# Changing a nanobody against an Olsenella GIY-YIG protein

The target is a GIY-YIG catalytic domain protein from Olsenella.

Target sequence: MPEAEPSAGQKGRPVSGESAPKPRTYYVYVLECEDGSLYSGITTDVVRRLREHLSQRPPGARYTQRHRPVGLRGLWACEGRSPACRLEWRLHHASRPQKLELLAAPELAGGEWGPVGKEERLVLWEEAVVPTGA

Starting nanobody, numbered sequentially rather than by an antibody scheme: QVQLQESGGGLVQPGGSLRLSCAASGFTLSDHTMYWVRQAPEKGLEWVSTISGSSGNIYYKDSVKGRFTVSRDNAKNTLYLQMNSLKPEDAAQYYCATLLRISSRLDLYRGQGTQVTVSS

Co-folded model of the target and the binder:
């Protein structure tokens, strides 16, 4: 049931503009919810998507509207929507022990996905829980 | 201004070694998860190794484990990739990269890269 809506817009520039435009960075995320359940999705804007889930209203997912997210348990970067959709599909079809194994050893996702460290995940989470407009 | 400058690429024979460097400026390298990524012609970007921020946790793509070593020198704000036992499949443009807030959202930022060619 996890669903994510990636942002359609491209932001950021390639380094120096001297090389071909790079594909849009996508993120695959796993949220831990207050009941211990895990929700996965994709996005191009992590903090915006976390805020949507935390609002527990549309455009957040129906699942997280009923299951309050309490942490950003996993996060991977990749180039383009296709690898993001593939890892999301793997997470959606994985058993809970398989998900926990991947979260504990995120490099097991494979070479198309770059794990984001715990420290950065915490910074992103903390930013998302602060009300906008600060 | 944020900059990443890769160097140390070149032509080697299979089994050879190269040491790549990535000089960072405009940010403190040890505060960020740093990546080495590579791209061969007409292929997608491949994450080769990761060194996480202050904790220094290190991950490698399975096919390079035991052959490649990522490290950093915080005093020089420089990331390194020691590549040993190079294989033809390792030939690619190599980039150091990090995730930075470029405009309103987190994006992958990488330098211009350095070419590694492995030929018999």
């Amino acid at each position: 049931m996890p669903e994510a809506e990636p942002s359609a817009g491209q932001k950021g520039r390639p380094v120096s503009g001297e090389s071909a435009p790079k594909p849009r960075t996508y993120y695959v995320y796993v949220l831990e919810c207050e009941d211990g359940s895990l929700y996965s999705g994709i996005t191009t804007d992590v903090v915006r998507r976390l805020r949507e889930h935390l609002s527990q209203r549309p455009p957040g997912a129906r699942y997280t509207q009923r299951h309050r997210p309490v942490g950003l348990r996993g996060l991977w970067a990749c180039e383009g929507r296709s690898p993001a959709c593939r890892l999301e599909w793997r997470l959606h079809h994985a058993s809970r022990p398989q998900k926990l194994e991947l979260l504990a050893a995120p490099e097991l996702a494979g070479g198309e996905w770059g794990p984001v460290g715990k420290e950065e995940r915490l910074v992103l989470w903390e930013e998302a829980v602060v009300p906008t407009g600060a | 201004q944020v900059q990443l400058q890769e160097s140390g690429g070149g032509l080697v024979q299979p089994g050879g070694s190269l040491r790549l460097s990535c000089a960072a400026s405009g940010f403190t390298l040890s505060d960020h998860t740093m990546y080495w990524v590579r791209q061969a012609p007409e292929k997608g970007l491949e994450w080769v190794s990761t060194i996480s921020g202050s904790s220094g946790n290190i991950y490698y793509k399975d096919s390079v484990k035991g052959r490649f070593t990522v490290s950093r020198d915080n005093a020089k704000n420089t990331l390194y990739l020691q590549m040993n036992s190079l294989k033809p499949e390792d030939a690619a443009q190599y980039y150091c990269a990090t995730l930075l807030r470029i405009s309103s959202r987190l994006d992958l930022y990488r330098g211009q890269g350095t070419q590694v060619t492995v030929s018999s």

Every structure and binding outcome here is computed, not measured.

## 1. p.Ser104Gly

Q: Assume p.Ser104Gly is introduced into the binder's CDR3 loop. Is binding predicted to drop?

A: No, it is predicted to rise. Ser104 only grazes target Asp45, and glycine makes no lasting contact, so the contacts do not explain the gain. Glycine may let the loop bend more comfortably. This becomes the working design.

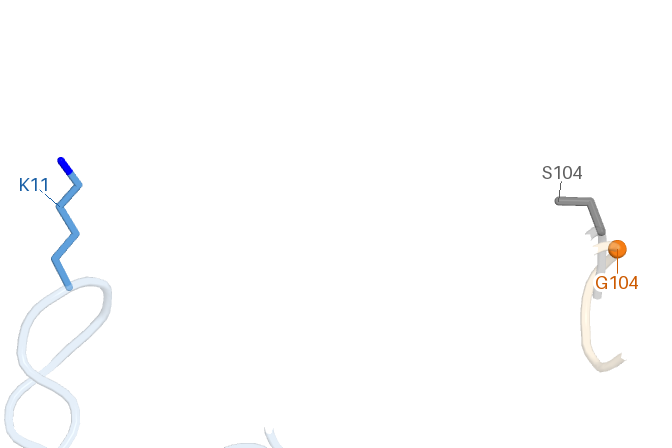
The p.Ser104Gly site, with the old side chain in gray, the new residue in orange and target Lys11 in blue. Here and below, any dashes link polar atoms that lie close in one sampled model; the text counts only contacts that most of the models share.

## 2. p.Arg101Gln

Q: Would p.Arg101Gln, in CDR3, hurt how this binder sticks to the target?

A: Yes, it is predicted to hurt. Arg101 forms a salt bridge with target Glu127. Neutral glutamine only brushes target Thr25 and Tyr27, and the binder adopts a different pose, suggesting that the charge pair helps position it. Arg101 stays.

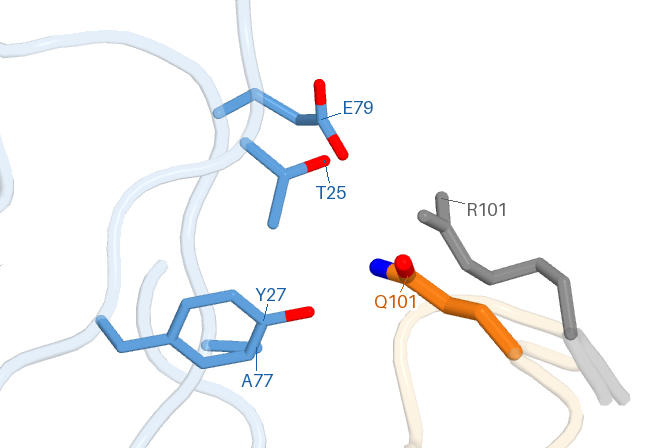
The p.Arg101Gln change, with the old binder laid onto the new pose, and target Thr25, Tyr27, Ala77 and Glu79.

## 3. p.Thr50His

Q: Is p.Thr50His, in CDR2, expected to enhance or reduce affinity?

A: It is expected to reduce it. Thr50 lightly touches target Pro115, while histidine finds no steady partner. Binder Arg110 gains a salt bridge with target Glu79, but binder Thr33, Tyr35 and Tyr59 lose contacts with target Gly117, Pro115 and Pro106, respectively. The larger ring may unsettle its neighbours, and the working design keeps Thr50.

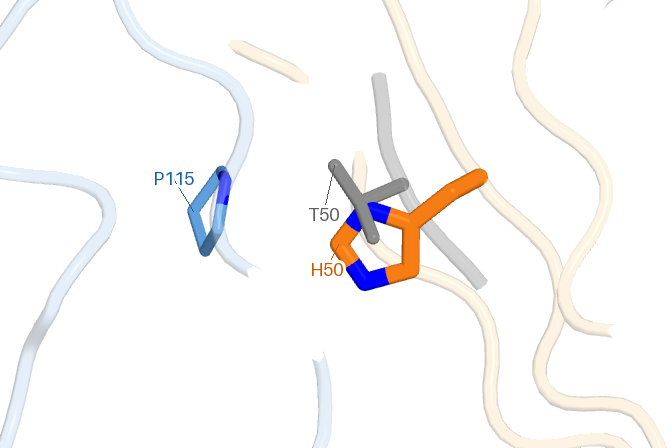
The p.Thr50His change with target Pro115.

## 4. p.Ser55Lys, p.Arg101Asp and p.Asp107Ser

Q: How do p.Ser55Lys in CDR2, plus p.Arg101Asp and p.Asp107Ser in CDR3, alter recognition of the target?

A: Predicted recognition worsens greatly, and no reliable pose emerges. In the working design, Ser55 hydrogen-bonds to target Glu119, Arg101 pairs with target Glu127, and Asp107 skims target Thr25 and Tyr27. Aspartate at 101 could repel Glu127, but the blame cannot be pinned on one change. None is kept.

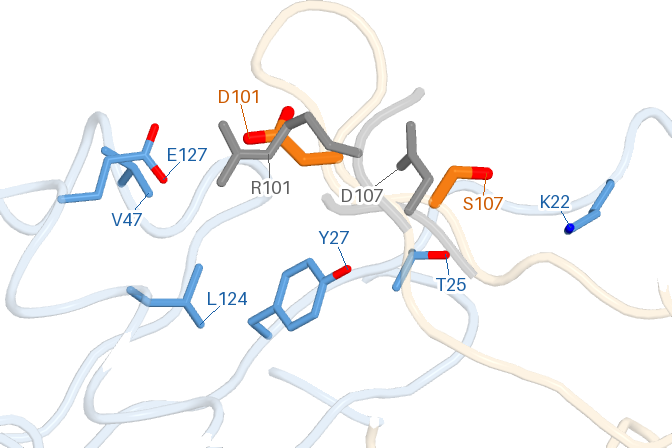
The p.Arg101Asp and p.Asp107Ser changes laid onto the earlier pose, with target residues including Thr25, Tyr27 and Glu127.

## 5. p.Thr33His, p.Ser52Thr and p.Tyr59His

Q: Claim: a design with p.Thr33His in CDR1, plus p.Ser52Thr and p.Tyr59His in CDR2, binds about as well as the working design. True or false?

A: False; it is predicted to bind far worse, with no convincing placement on the target. Binder Thr33 hydrogen-bonds to target Glu120 and the Gly117 backbone. Binder Ser52 grazes target Gly117 and Glu119, while binder Tyr59 rests against target Pro106, Glu107 and Pro115. Crowding at 33 or poorer packing at 59 could contribute, though this design cannot separate them. All three changes are dropped.

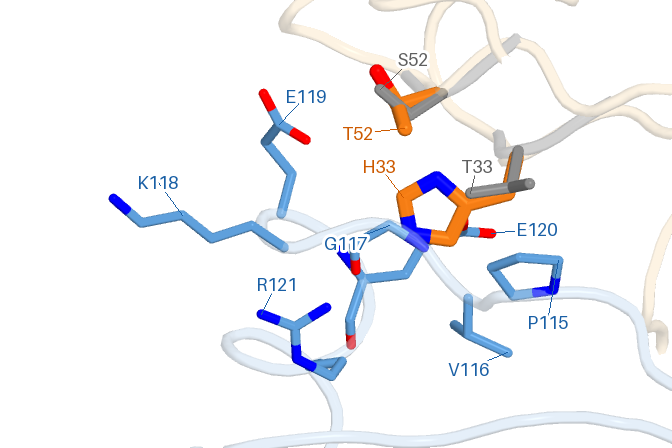
The p.Thr33His and p.Ser52Thr changes laid onto the earlier pose, with target Pro115 through Arg121.

## 6. p.Thr33Ser

Q: Does p.Thr33Ser, in CDR1, favour binding or disfavour it?

A: It is predicted to disfavour it. Serine keeps the hydrogen bonds to target Glu120 but loses the one to the Gly117 backbone. Binder Tyr35 also loses its packing against target Gly114 and Pro115, and binder Tyr59 comes off that proline. Threonine's methyl group may help orient the hydroxyl in this setting. The working design is unchanged.

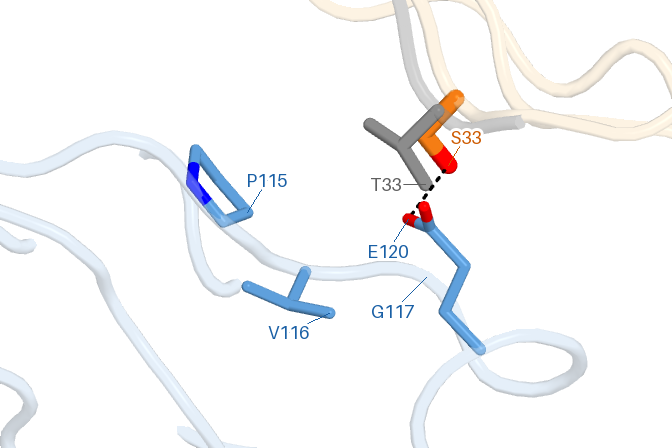
The p.Thr33Ser change with target Pro115, Val116, Gly117 and Glu120.

## 7. p.Thr33Tyr

Q: Suppose the binder carries p.Thr33Tyr instead. Is binding predicted to drop?

A: Yes, it is predicted to drop steeply, leaving no trustworthy pose. Tyrosine has a hydroxyl too, but holds it at the end of a large ring. That probably cannot fit where threonine bonds to target Gly117 and Glu120. The change is discarded.

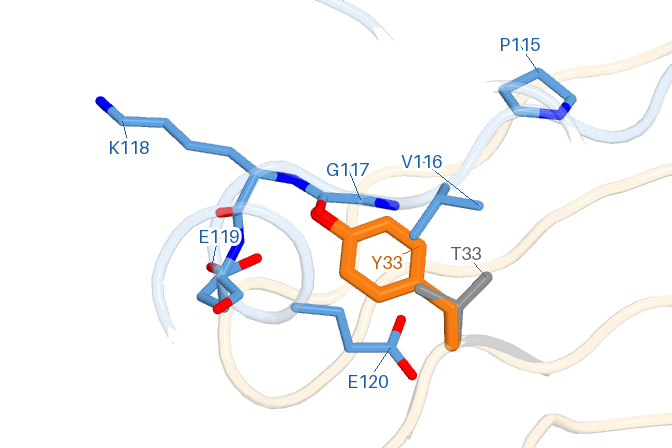
The p.Thr33Tyr change laid onto the earlier pose, with target Pro115 through Glu120.

## 8. p.Leu108Asn

Q: Would p.Leu108Asn, in CDR3, hurt the binder's grip?

A: Yes, it is predicted to hurt badly, and the pose becomes uncertain. Leu108 hydrogen-bonds to target Lys22 through its backbone, which asparagine could also do, so that contact does not explain the loss. The hydrophobic side chain may support the loop's own shape. Leu108 stays.

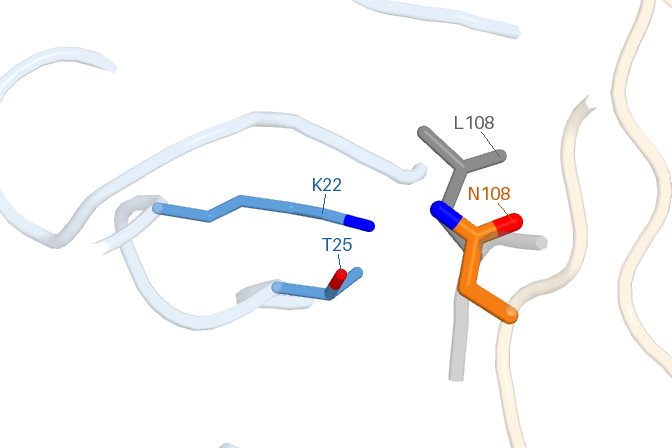
The p.Leu108Asn change laid onto the earlier pose, with target Lys22 and Thr25.

## 9. p.Thr33Arg

Q: Is p.Thr33Arg, in CDR1, expected to be affinity-enhancing or affinity-reducing?

A: It is expected to be strongly reducing, with no dependable pose. Arginine might seem a natural partner for target Glu120, but threonine bonds to that residue and the Gly117 backbone at close range. A long side chain probably lacks room, whatever its charge. The change is not kept.

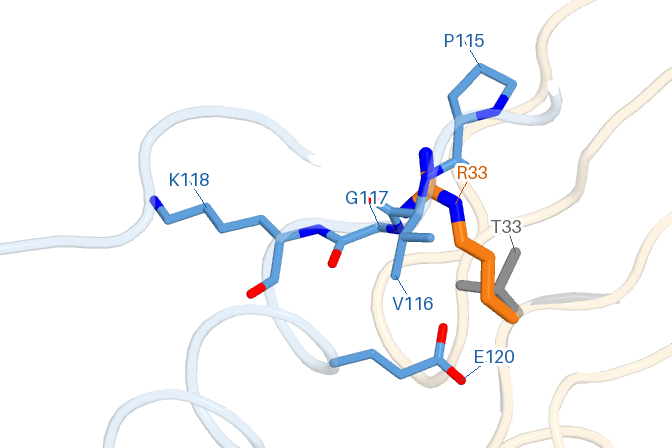
The p.Thr33Arg change laid onto the earlier pose, with target Pro115 through Lys118 and Glu120.

## 10. p.Arg101Tyr

Q: How does p.Arg101Tyr, in CDR3, alter the way the binder recognises the target?

A: Modelled recognition becomes much worse, and the binder has no clear placement. Like glutamine and aspartate, tyrosine lacks the positive charge for a salt bridge with target Glu127, which points to that charge as important. The working design retains Arg101.

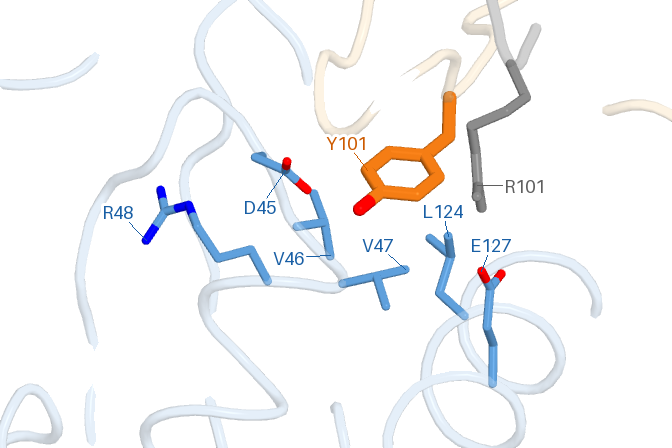
The p.Arg101Tyr change laid onto the earlier pose, with target Asp45 through Arg48, Leu124 and Glu127.

## 11. p.Tyr35Val

Q: Claim: the CDR1 variant p.Tyr35Val and the working design bind about equally. True or false?

A: False; the variant's predicted binding is far weaker, with no credible pose. Tyr35 lies against target Gly114 and Pro115 and hydrogen-bonds to the proline's backbone. Valine has no hydroxyl and is probably too short to cover this loop. Tyr35 stays.

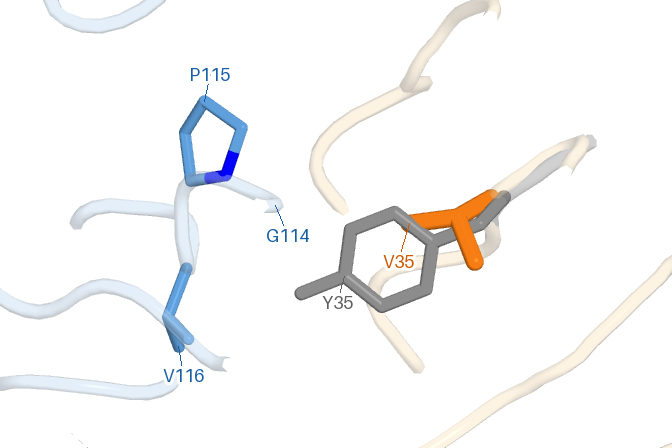
The p.Tyr35Val change laid onto the earlier pose, with target Gly114, Pro115 and Val116.

## 12. p.Asp31Ser, p.Thr33Ser and p.Asn57Glu

Q: Do p.Asp31Ser and p.Thr33Ser in CDR1, together with p.Asn57Glu in CDR2, favour binding or disfavour it?

A: Together they are predicted to favour it. Position 31 makes no stable contact before or after, and Ser33 keeps only a side-chain hydrogen bond to target Glu120. Where Asn57 has no steady partner, Glu57 packs against target Gly117 and Lys118 and hydrogen-bonds to the backbone of Lys118 and Glu119.

The pose shifts. Binder Trp47 gains packing against target Glu107 and Pro115, and binder Thr50 bonds to that proline's backbone, while binder Tyr35 loses its hold on target Gly114 and Pro115. Since p.Thr33Ser alone is unfavourable, the longer reach of Glu57 is a plausible contributor, but no design isolates it. All three changes enter the working design.

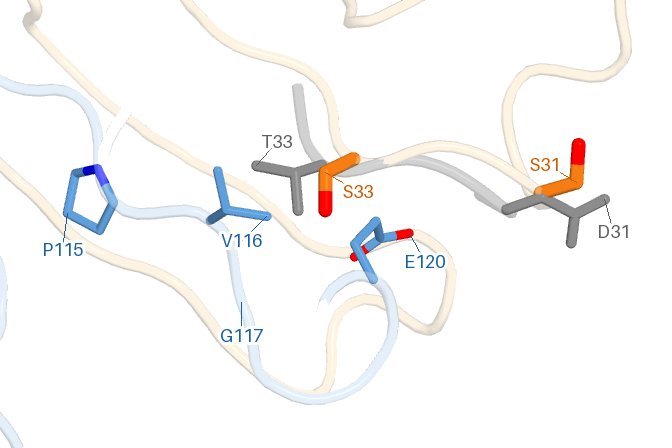
The p.Thr33Ser and p.Asp31Ser changes with target Pro115, Val116, Gly117 and Glu120.

## 13. p.Ser54Tyr

Q: Assume p.Ser54Tyr is introduced into CDR2. Is binding predicted to drop?

A: Yes, it is predicted to drop. Ser54 hydrogen-bonds to target Glu119 through both backbone and side chain, whereas tyrosine just leans on it. The pose shifts, restoring contacts of binder Tyr35 with target Gly114 and Pro115 but undoing the recent gains at binder Trp47 and Thr50. The new packing apparently does not repay those losses, and the change is dropped.

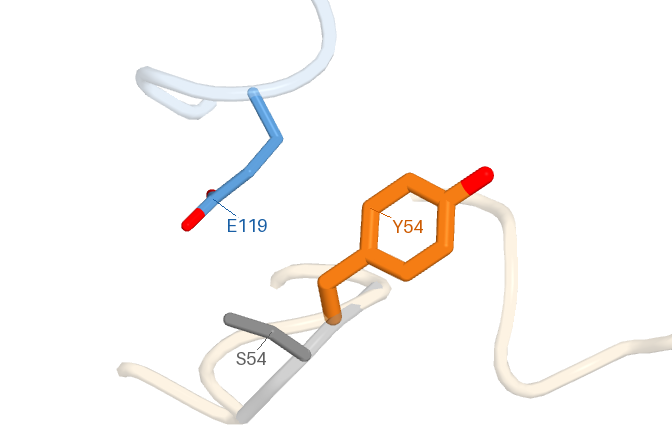
The p.Ser54Tyr change with target Glu119.

## 14. p.Ser54Asp

Q: Would p.Ser54Asp, at the same position, hurt how the binder sticks?

A: No, it is predicted to help. Aspartate gives up serine's hydrogen bonds to target Glu119 and sits near that like charge, but forms a salt bridge with target Lys118. Binder Ser33 gains a hydrogen bond to Glu119, and binder Tyr35 now packs against target Val116 and bonds to the Gly117 backbone. Binder Glu57 loses its contacts with target Gly117 and Glu119. The salt bridge and neighbouring gains seem to outweigh the costs, and Asp54 joins the working design.

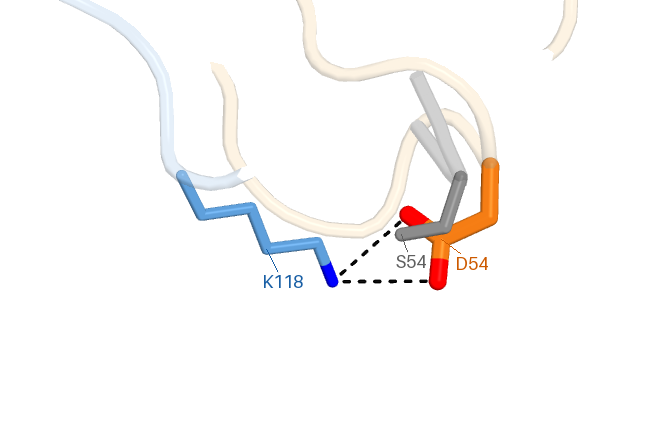
The p.Ser54Asp change, with the old binder laid onto the new pose, and target Lys118.

## 15. p.Leu106Asp

Q: Is p.Leu106Asp, in CDR3, expected to enhance or reduce affinity?

A: It is expected to reduce it sharply. Leu106 nestles against target Tyr27, Glu120 and Leu124. Aspartate keeps the backbone hydrogen bond to Tyr27 but loses that packing. The pose shifts, and the contacts just gained by binder Ser33 and Tyr35 disappear. A short, charged side chain probably suits this partly hydrophobic patch poorly, especially beside a glutamate. Leu106 stays.

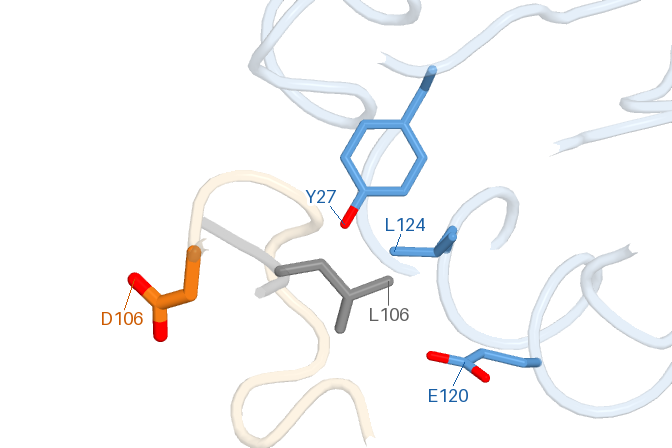
The p.Leu106Asp change with target Tyr27, Glu120 and Leu124.

## What this target wants from a binder

The best overall is design 14, carrying p.Asp31Ser, p.Thr33Ser, p.Ser54Asp, p.Asn57Glu and p.Ser104Gly. It is predicted to bind far better than the starting nanobody, with a confidently modelled interface.

Final sequence: QVQLQESGGGLVQPGGSLRLSCAASGFTLSSHSMYWVRQAPEKGLEWVSTISGDSGEIYYKDSVKGRFTVSRDNAKNTLYLQMNSLKPEDAAQYYCATLLRISGRLDLYRGQGTQVTVSS

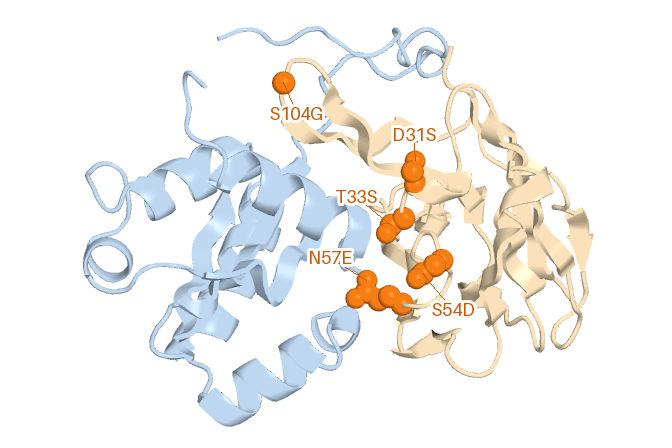
The whole final complex, with the target pale blue, the binder pale orange and side chains that differ from the start as orange spheres.

Much of the modelled interface follows the target from Gly114 to Arg121. Here the predictions favour a small hydroxyl side chain at binder position 33: threonine in the earlier setting, or serine alongside Ser31 and Glu57. They also favour tyrosine at 35, compact threonine at 50, and acidic residues at 54 and 57, which end up paired with target Lys118 and Arg121, respectively. Binder Trp47 and Tyr59 add aromatic packing around target Pro115, though neither is tested alone.

In CDR3, the predictions favour a positive charge at 101 facing target Glu127, glycine at 104, and hydrophobic leucines at 106 and 108. They argue against bulky side chains at 33, 50 or 54, shrinking Tyr35, removing the charge at 101, and making either leucine polar.